Our target is a DinB superfamily protein from Ferrimicrobium, or possibly one domain of it. The site is a mostly helical surface, where a strip of leucine, valine, alanine and isoleucine is bordered by charged side chains.

Here is the target sequence: MGAEALSQLFVEAFARFNAAVAEVNADSSTAPDPETGEQWDLAHLLGHVSEMLEYWLVEVLRVLAHGPDEPFGRLKRSPERLIRIDQSSRLTVPELRQEIDLRAAASIDLCRILTPAQLNKRGDHPKRGSMTVEAIITEFGIEHLKEHAAQLQSLR

And here is the starting design, a 68-residue minibinder: SKEEMKIIMRKKMVILVSKRKNLKITVDDLVEVLEAFDDIVDSGSDNPEEVKKKMEEIVDEFLEKLKK

Predicted complex (target, then binder):
Amino acid sequence: MGAEALSQLFVEAFARFNAAVAEVNADSSTAPDPETGEQWDLAHLLGHVSEMLEYWLVEVLRVLAHGPDEPFGRLKRSPERLIRIDQSSRLTVPELRQEIDLRAAASIDLCRILTPAQLNKRGDHPKRGSMTVEAIITEFGIEHLKEHAAQLQSLR
Amino acid sequence: SKEEMKIIMRKKMVILVSKRKNLKITVDDLVEVLEAFDDIVDSGSDNPEEVKKKMEEIVDEFLEKLKK
């Protein structure tokens, strides 16, 4: 898939996410995550989404720098993830939405300028194995936004 | 801790990416800065303020280079 097509899928996923946030009940909380047991109020969920947009952007750059020579990614229980979610959840919902908007725009703009060689470059994920940069963006950027959009819709 | 230094690094990287278009920062430029940040994180310093200052110096030097 080309860079422009990938970036357009990201735009569409983000639009679905924003629509879901606009309609969600601010007092809702998520069902417990089946793997981690985590249950979040809206601020924690938005903090997680904001952190993931930052995280995968840096991990893409890391794969472009190192390829499979150093693993990329993390497990859901990583200390960095937990610290970041807690820190982000202290922001207000409007502040979190603004942060997410900026990070999504940066991610989409980066996707547009990746070359075919860069999109095909592979990194090694500790759980998922070998992944191309295109697959990393698809799974951890695009599909992740769609997953949380659906999660938010279920809380309405 | 090393996780806290990585958090500082990621925040600074995202700021650079957000400025990419206006400053004509290339993907190769971003990779180069990331590698310099990784060197600082891997140096073993436990002082968050020292690490933050070193990373700010790297960013300042990079931005000054772009003006040339």

All the structures and outcomes we will discuss are computed predictions, untested by experiment.

The binder meets the site with two helices. On the first, Arg10 lies against target Glu54, Tyr55 and Val58, while Val17 touches target Leu57 and Ala106. On the second, Leu30, Val31 and Leu34 cover the region around target Leu61 and Ala65. Each variant is made from the running best and compared with it, and its edits carry forward only if it ranks better.

We begin with E3V/R20D, at opposite ends of the first helix, and the result is a large predicted loss. Binder Glu3 originally rests on target Glu80, and binder Arg20 on target Ile113. The variant cannot be placed reliably on the target, so we have no new contacts to read. An aspartate near target Asp109 might be repelled, but we cannot separate the two edits.

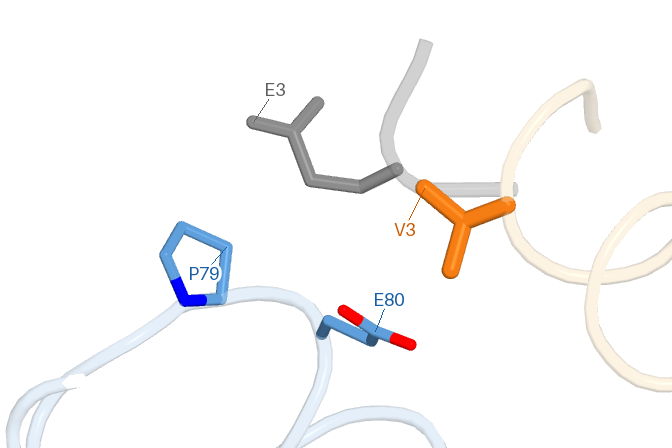
E3V is overlaid on the earlier pose near target Pro79 and Glu80, with the old side chain gray, the new one orange and target residues blue. Dashes in these pictures mark polar contacts in a single prediction; the discussion ignores those that don't recur across predictions.

On the second helix, L30I/E35T ranks about the same as the start. Isoleucine keeps the leucine's contact with target Leu61. Threonine only grazes target Ala65, where the longer glutamate reaches both Ala65 and His66, so that reach seems dispensable.

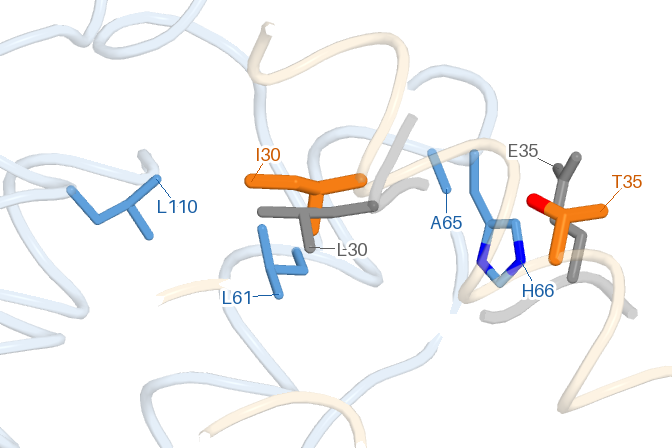
L30I/E35T is shown with target Leu61, Ala65, His66 and Leu110.

L34A, on the same helix, makes no real predicted difference. The leucine lies against target Leu61 and Arg62, and alanine hardly reaches Leu61. Other contacts rearrange: some drop away, while binder Met13, Val27 and Val31 pick up target Val58, Leu114 and Leu64, respectively. That may compensate for the missing bulk.

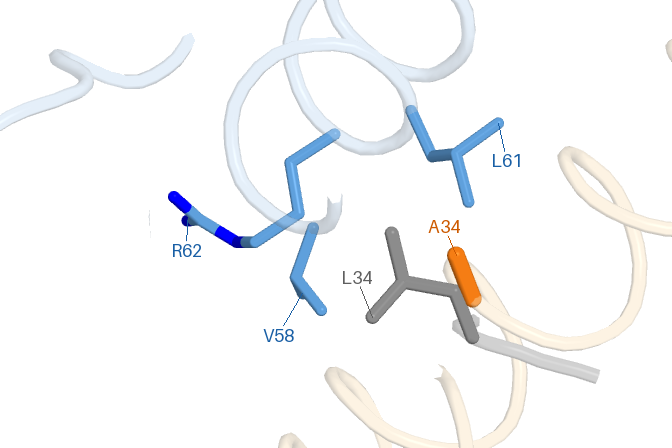
L34A appears beside target Val58, Leu61 and Arg62.

Now we reverse a charge on the second helix with D38R, and the ranking holds level. The aspartate forms a salt bridge with target Arg62. Arginine puts a like charge beside that residue, but it also hydrogen-bonds to target His66 and pairs with target Glu70, so the changes plausibly cancel.

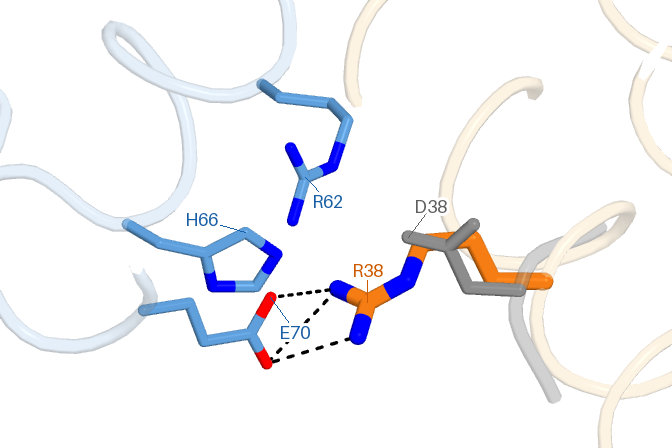
D38R is drawn with target Arg62, His66 and Glu70.

V31F, in the second helix's hydrophobic face, is predicted to bind far worse. Valine touches target Ala65, whereas phenylalanine spreads across Leu61, Leu64 and Ala65. But the pose shifts, and binder Met9, Leu30 and Glu35 lose their contacts with target Val58, Leu61 and Ala65, respectively. The ring is probably too bulky to fit without displacing its neighbors.

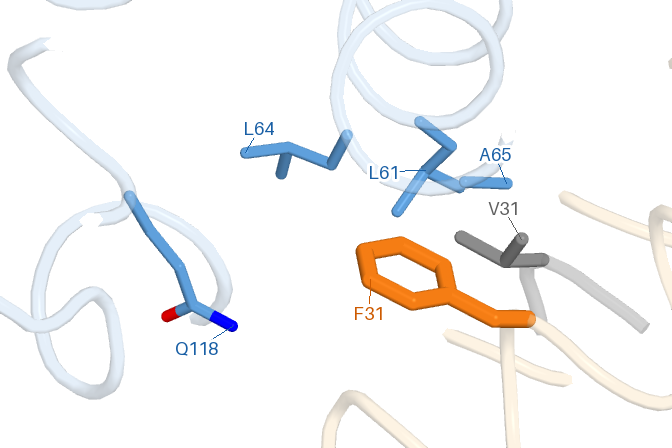
V31F is shown among target Leu61, Leu64, Ala65 and Gln118.

Back on the first helix, V17L/R20T is expected to hurt. Leucine keeps the valine's contact with target Leu57 but trades Ala106 for Leu110. Threonine just brushes target Asp109 and Ile113, where arginine rests against Ile113. The fit may be poorer at either position, and this pair cannot tell us which.

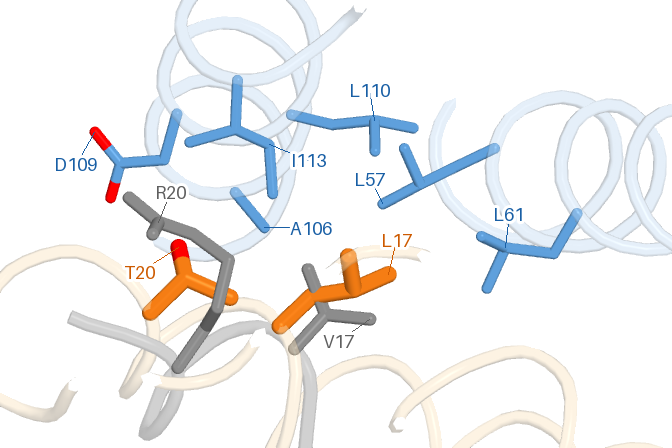
V17L/R20T appears with target Leu57, Ala106, Asp109, Leu110 and Ile113.

With R10K/V31L we have one edit on each helix, and the variant ranks far worse. In the starting design, binder Arg10 adds salt bridges with target Glu59 and Glu80 to its packing, and binder Val31 touches target Ala65. No trustworthy pose emerges after the edits, so the contacts cannot say which is responsible.

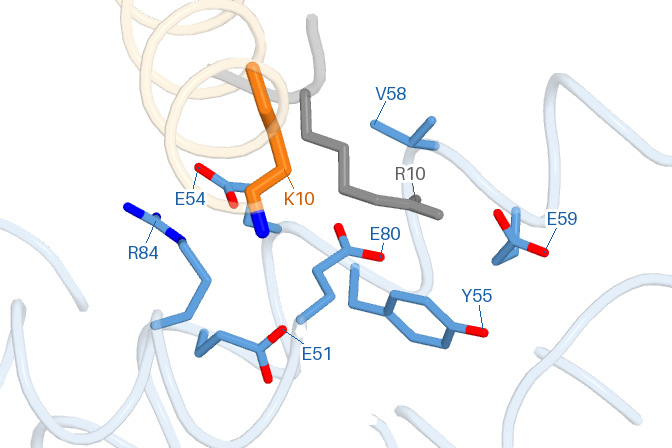
R10K is overlaid on the earlier pose near target Glu54, Tyr55, Val58, Glu59 and Glu80.

I7N/V31L also edits both helices, and it brings a predicted gain. Binder Ile7 lies against target Ile83 and Arg84, and asparagine stays on Arg84 while adding a hydrogen bond, which suits this polar edge. Binder Leu31 extends beyond target Ala65 to Leu61 and Leu64, reaching the same residues as phenylalanine with a smaller, more flexible side chain. Either edit could supply the gain, which comes even though binder Arg10 loses its salt bridge to target Glu80. Both carry forward in the new running best.

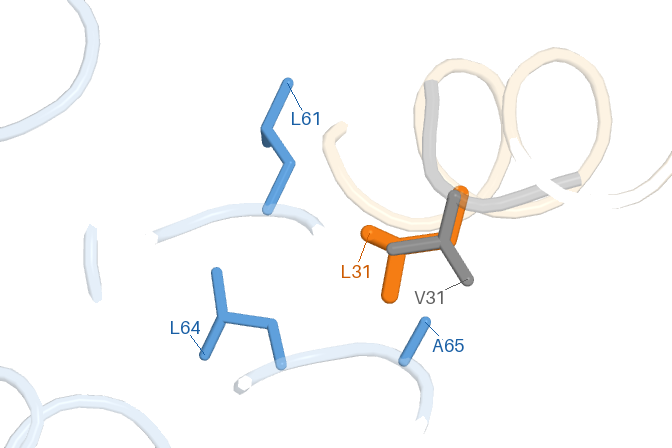
V31L is drawn with target Leu61, Leu64 and Ala65.

From there, K11E/D42K reverses a charge on each helix and leaves predicted binding essentially unchanged. Binder Lys11 only skims target Glu54, and glutamate sets a like charge beside it. Binder Asp42 has no lasting partner, while lysine finds a salt bridge with target Glu70. These effects may offset each other, or both may be small.

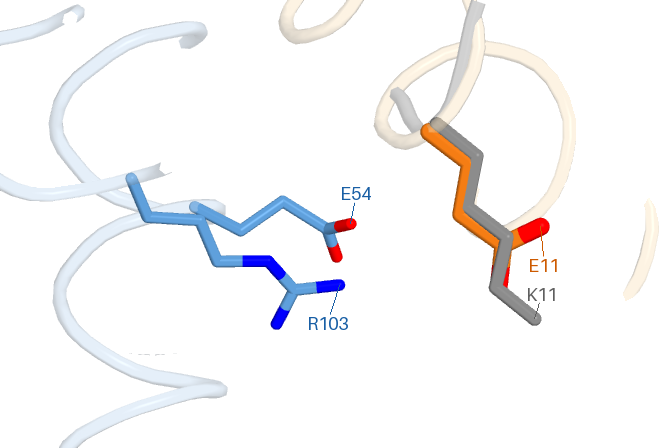
K11E appears near target Glu54 and Arg103.

Shortening a second-helix side chain with E35S is expected neither to help nor to hurt. In the running best, the glutamate hydrogen-bonds to target His66, and serine makes no consistent contact. That bond apparently adds little, perhaps because water can replace it.

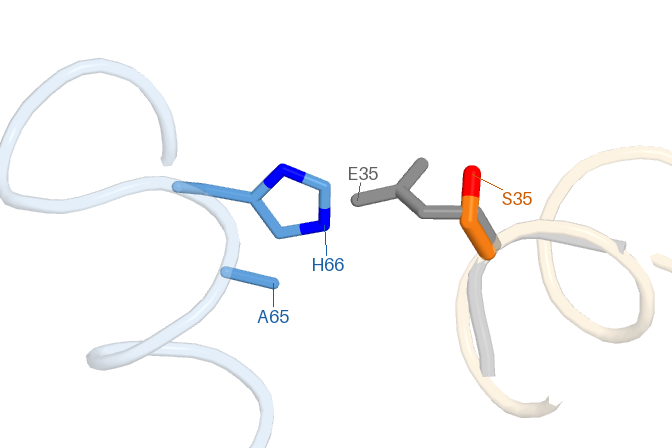
E35S is shown beside target Ala65 and His66.

For R10T, in the middle of the first helix, the predicted loss is large. Arginine stretches across target Glu54, Tyr55 and Val58, and threonine retains only Val58. This single edit suggests that the long side chain matters, despite its proximity to the like charge of target Arg84.

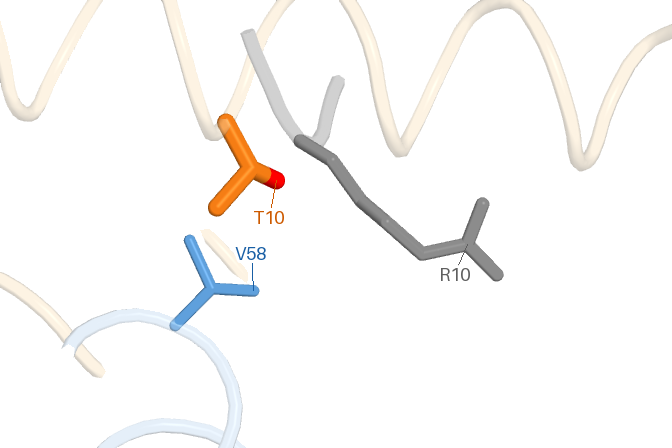
R10T is shown at target Val58, with the old binder overlaid on the new pose.

What about R10K on its own? It too is predicted to bind far worse. Lysine keeps the positive charge and much of the length, yet in place of arginine's contacts with target Glu54, Tyr55 and Val58 we get no dependable pose. Charge alone seems insufficient, and arginine's flat guanidinium group may be what this surface needs. That could also account for the earlier R10K/V31L result.

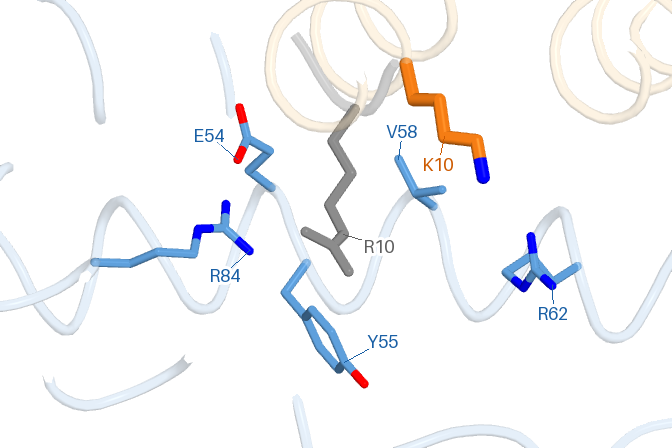
R10K is overlaid on the earlier pose among target Glu54, Tyr55, Val58, Arg62 and Arg84.

D38E lengthens a second-helix side chain by one carbon, and it ranks better. Glutamate preserves the aspartate's salt bridge with target Arg62 and also reaches target His66, lying against it and forming a hydrogen bond. Binder Glu35 regains target Ala65 as well. Arginine at position 38 reaches His66 but gives up the Arg62 bridge, so the likely advantage is holding both, even with target Glu70's negative charge nearby. This variant becomes the running best.

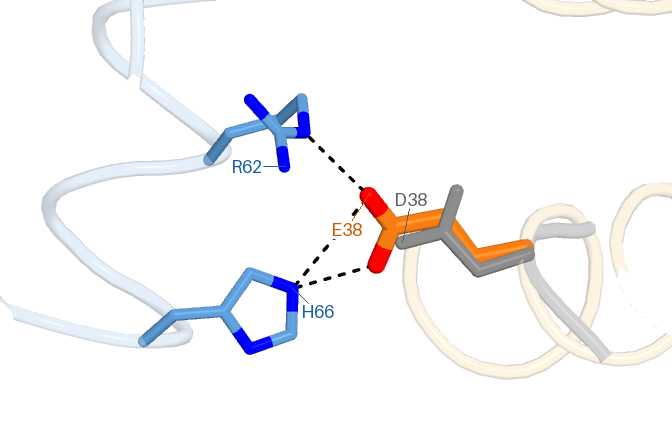
D38E is drawn with target Arg62 and His66.

E3M/V27I, with an edit early in each helix, comes out about even. Methionine stays on target Glu80 without the glutamate's like charge and adds target Ile83. Isoleucine adds target Leu110 to the valine's contact with Ile113, and binder Arg10 recovers its bridge to target Glu80. These favorable-looking contacts do not explain the flat result.

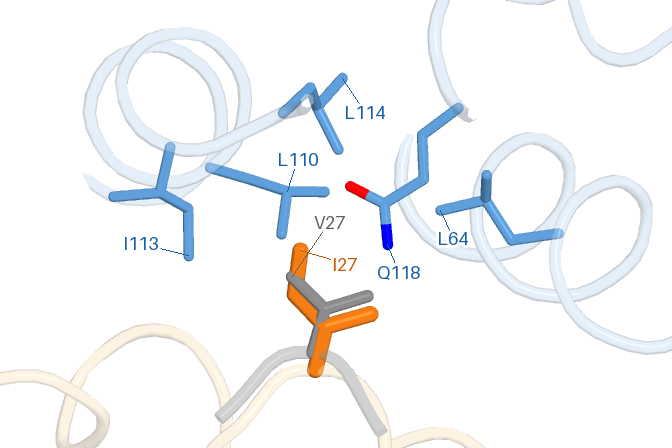
V27I appears among target Leu64, Leu110, Ile113, Leu114 and Gln118.

At the end of the first helix, R20A has little predicted effect. Arginine's contact with target Ile113 disappears, and alanine finds no regular partner. Losing that contact is therefore unlikely, by itself, to explain the earlier losses with aspartate or threonine here. The incoming side chains or their companion edits are better suspects.

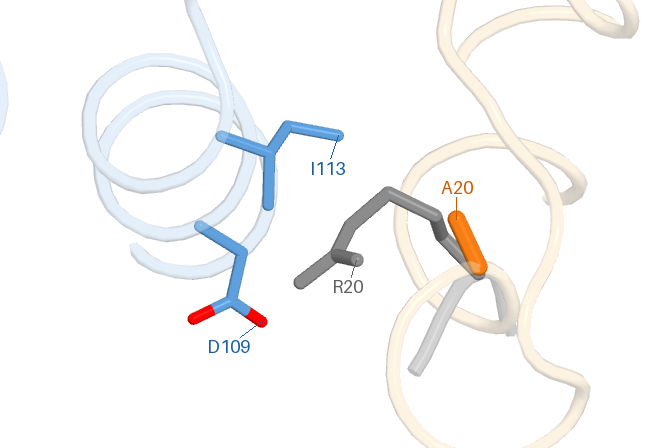
R20A is shown near target Asp109 and Ile113.

E3Y/L31I changes both helices and ranks alongside the running best. Tyrosine takes the glutamate's place against target Glu80, and binder Arg10 again bridges to that residue. Isoleucine keeps target Leu64 and Ala65 but gives up the leucine's contact with Leu61. Together, at least, the edits seem tolerated.

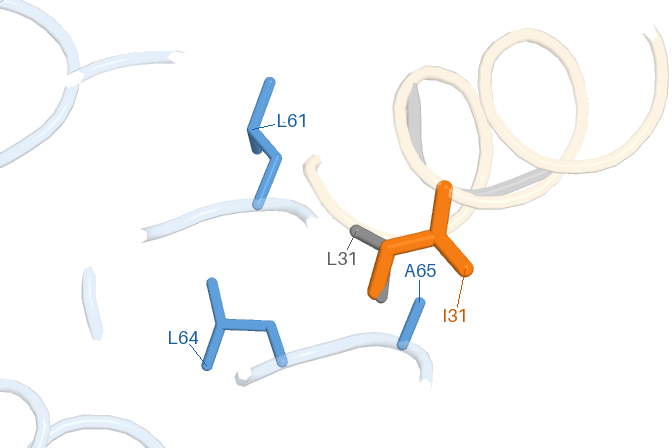
L31I is drawn with target Leu61, Leu64 and Ala65.

The overall best design carries I7N/V31L/D38E and is predicted to bind far better than the start.

Here is its sequence: SKEEMKNIMRKKMVILVSKRKNLKITVDDLLEVLEAFEDIVDSGSDNPEEVKKKMEEIVDEFLEKLKK

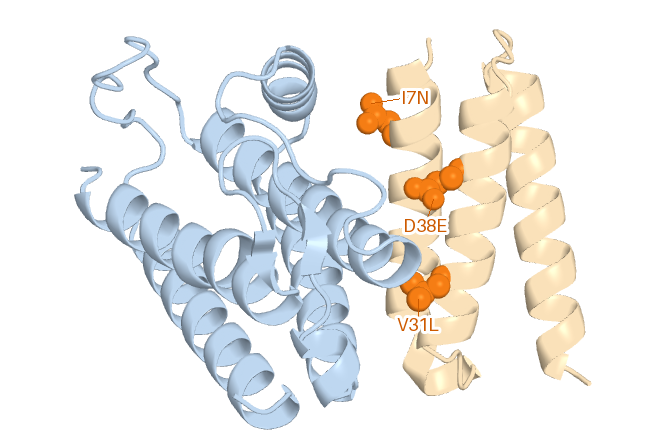
The whole final complex has the target in pale blue and the binder in pale orange, with the I7N/V31L/D38E side chains as orange spheres.

So what does this target want from a binder? Most clearly, the predictions favor arginine at binder position 10, lying across target Glu54, Tyr55 and Val58. They favor glutamate at binder position 38, long enough to engage both target Arg62 and His66. They also favor a medium-sized aliphatic side chain at binder position 31, by target Leu61, Leu64 and Ala65, together with a hydrogen-bonding asparagine at position 7 facing target Arg84, although those two earn their credit only as a pair.

Binder Val14, Val17 and Leu30 supply further nonpolar packing in the model, while positions 20, 34 and 35 can each accept a smaller side chain. The things to avoid are lysine or threonine at position 10, a bulky phenylalanine at 31, and the combinations E3V/R20D and V17L/R20T. Extra contacts around the rim do not reliably bring a predicted gain, so the predictions favor keeping the central arginine and sizing the other side chains to reach their partners without moving the binder.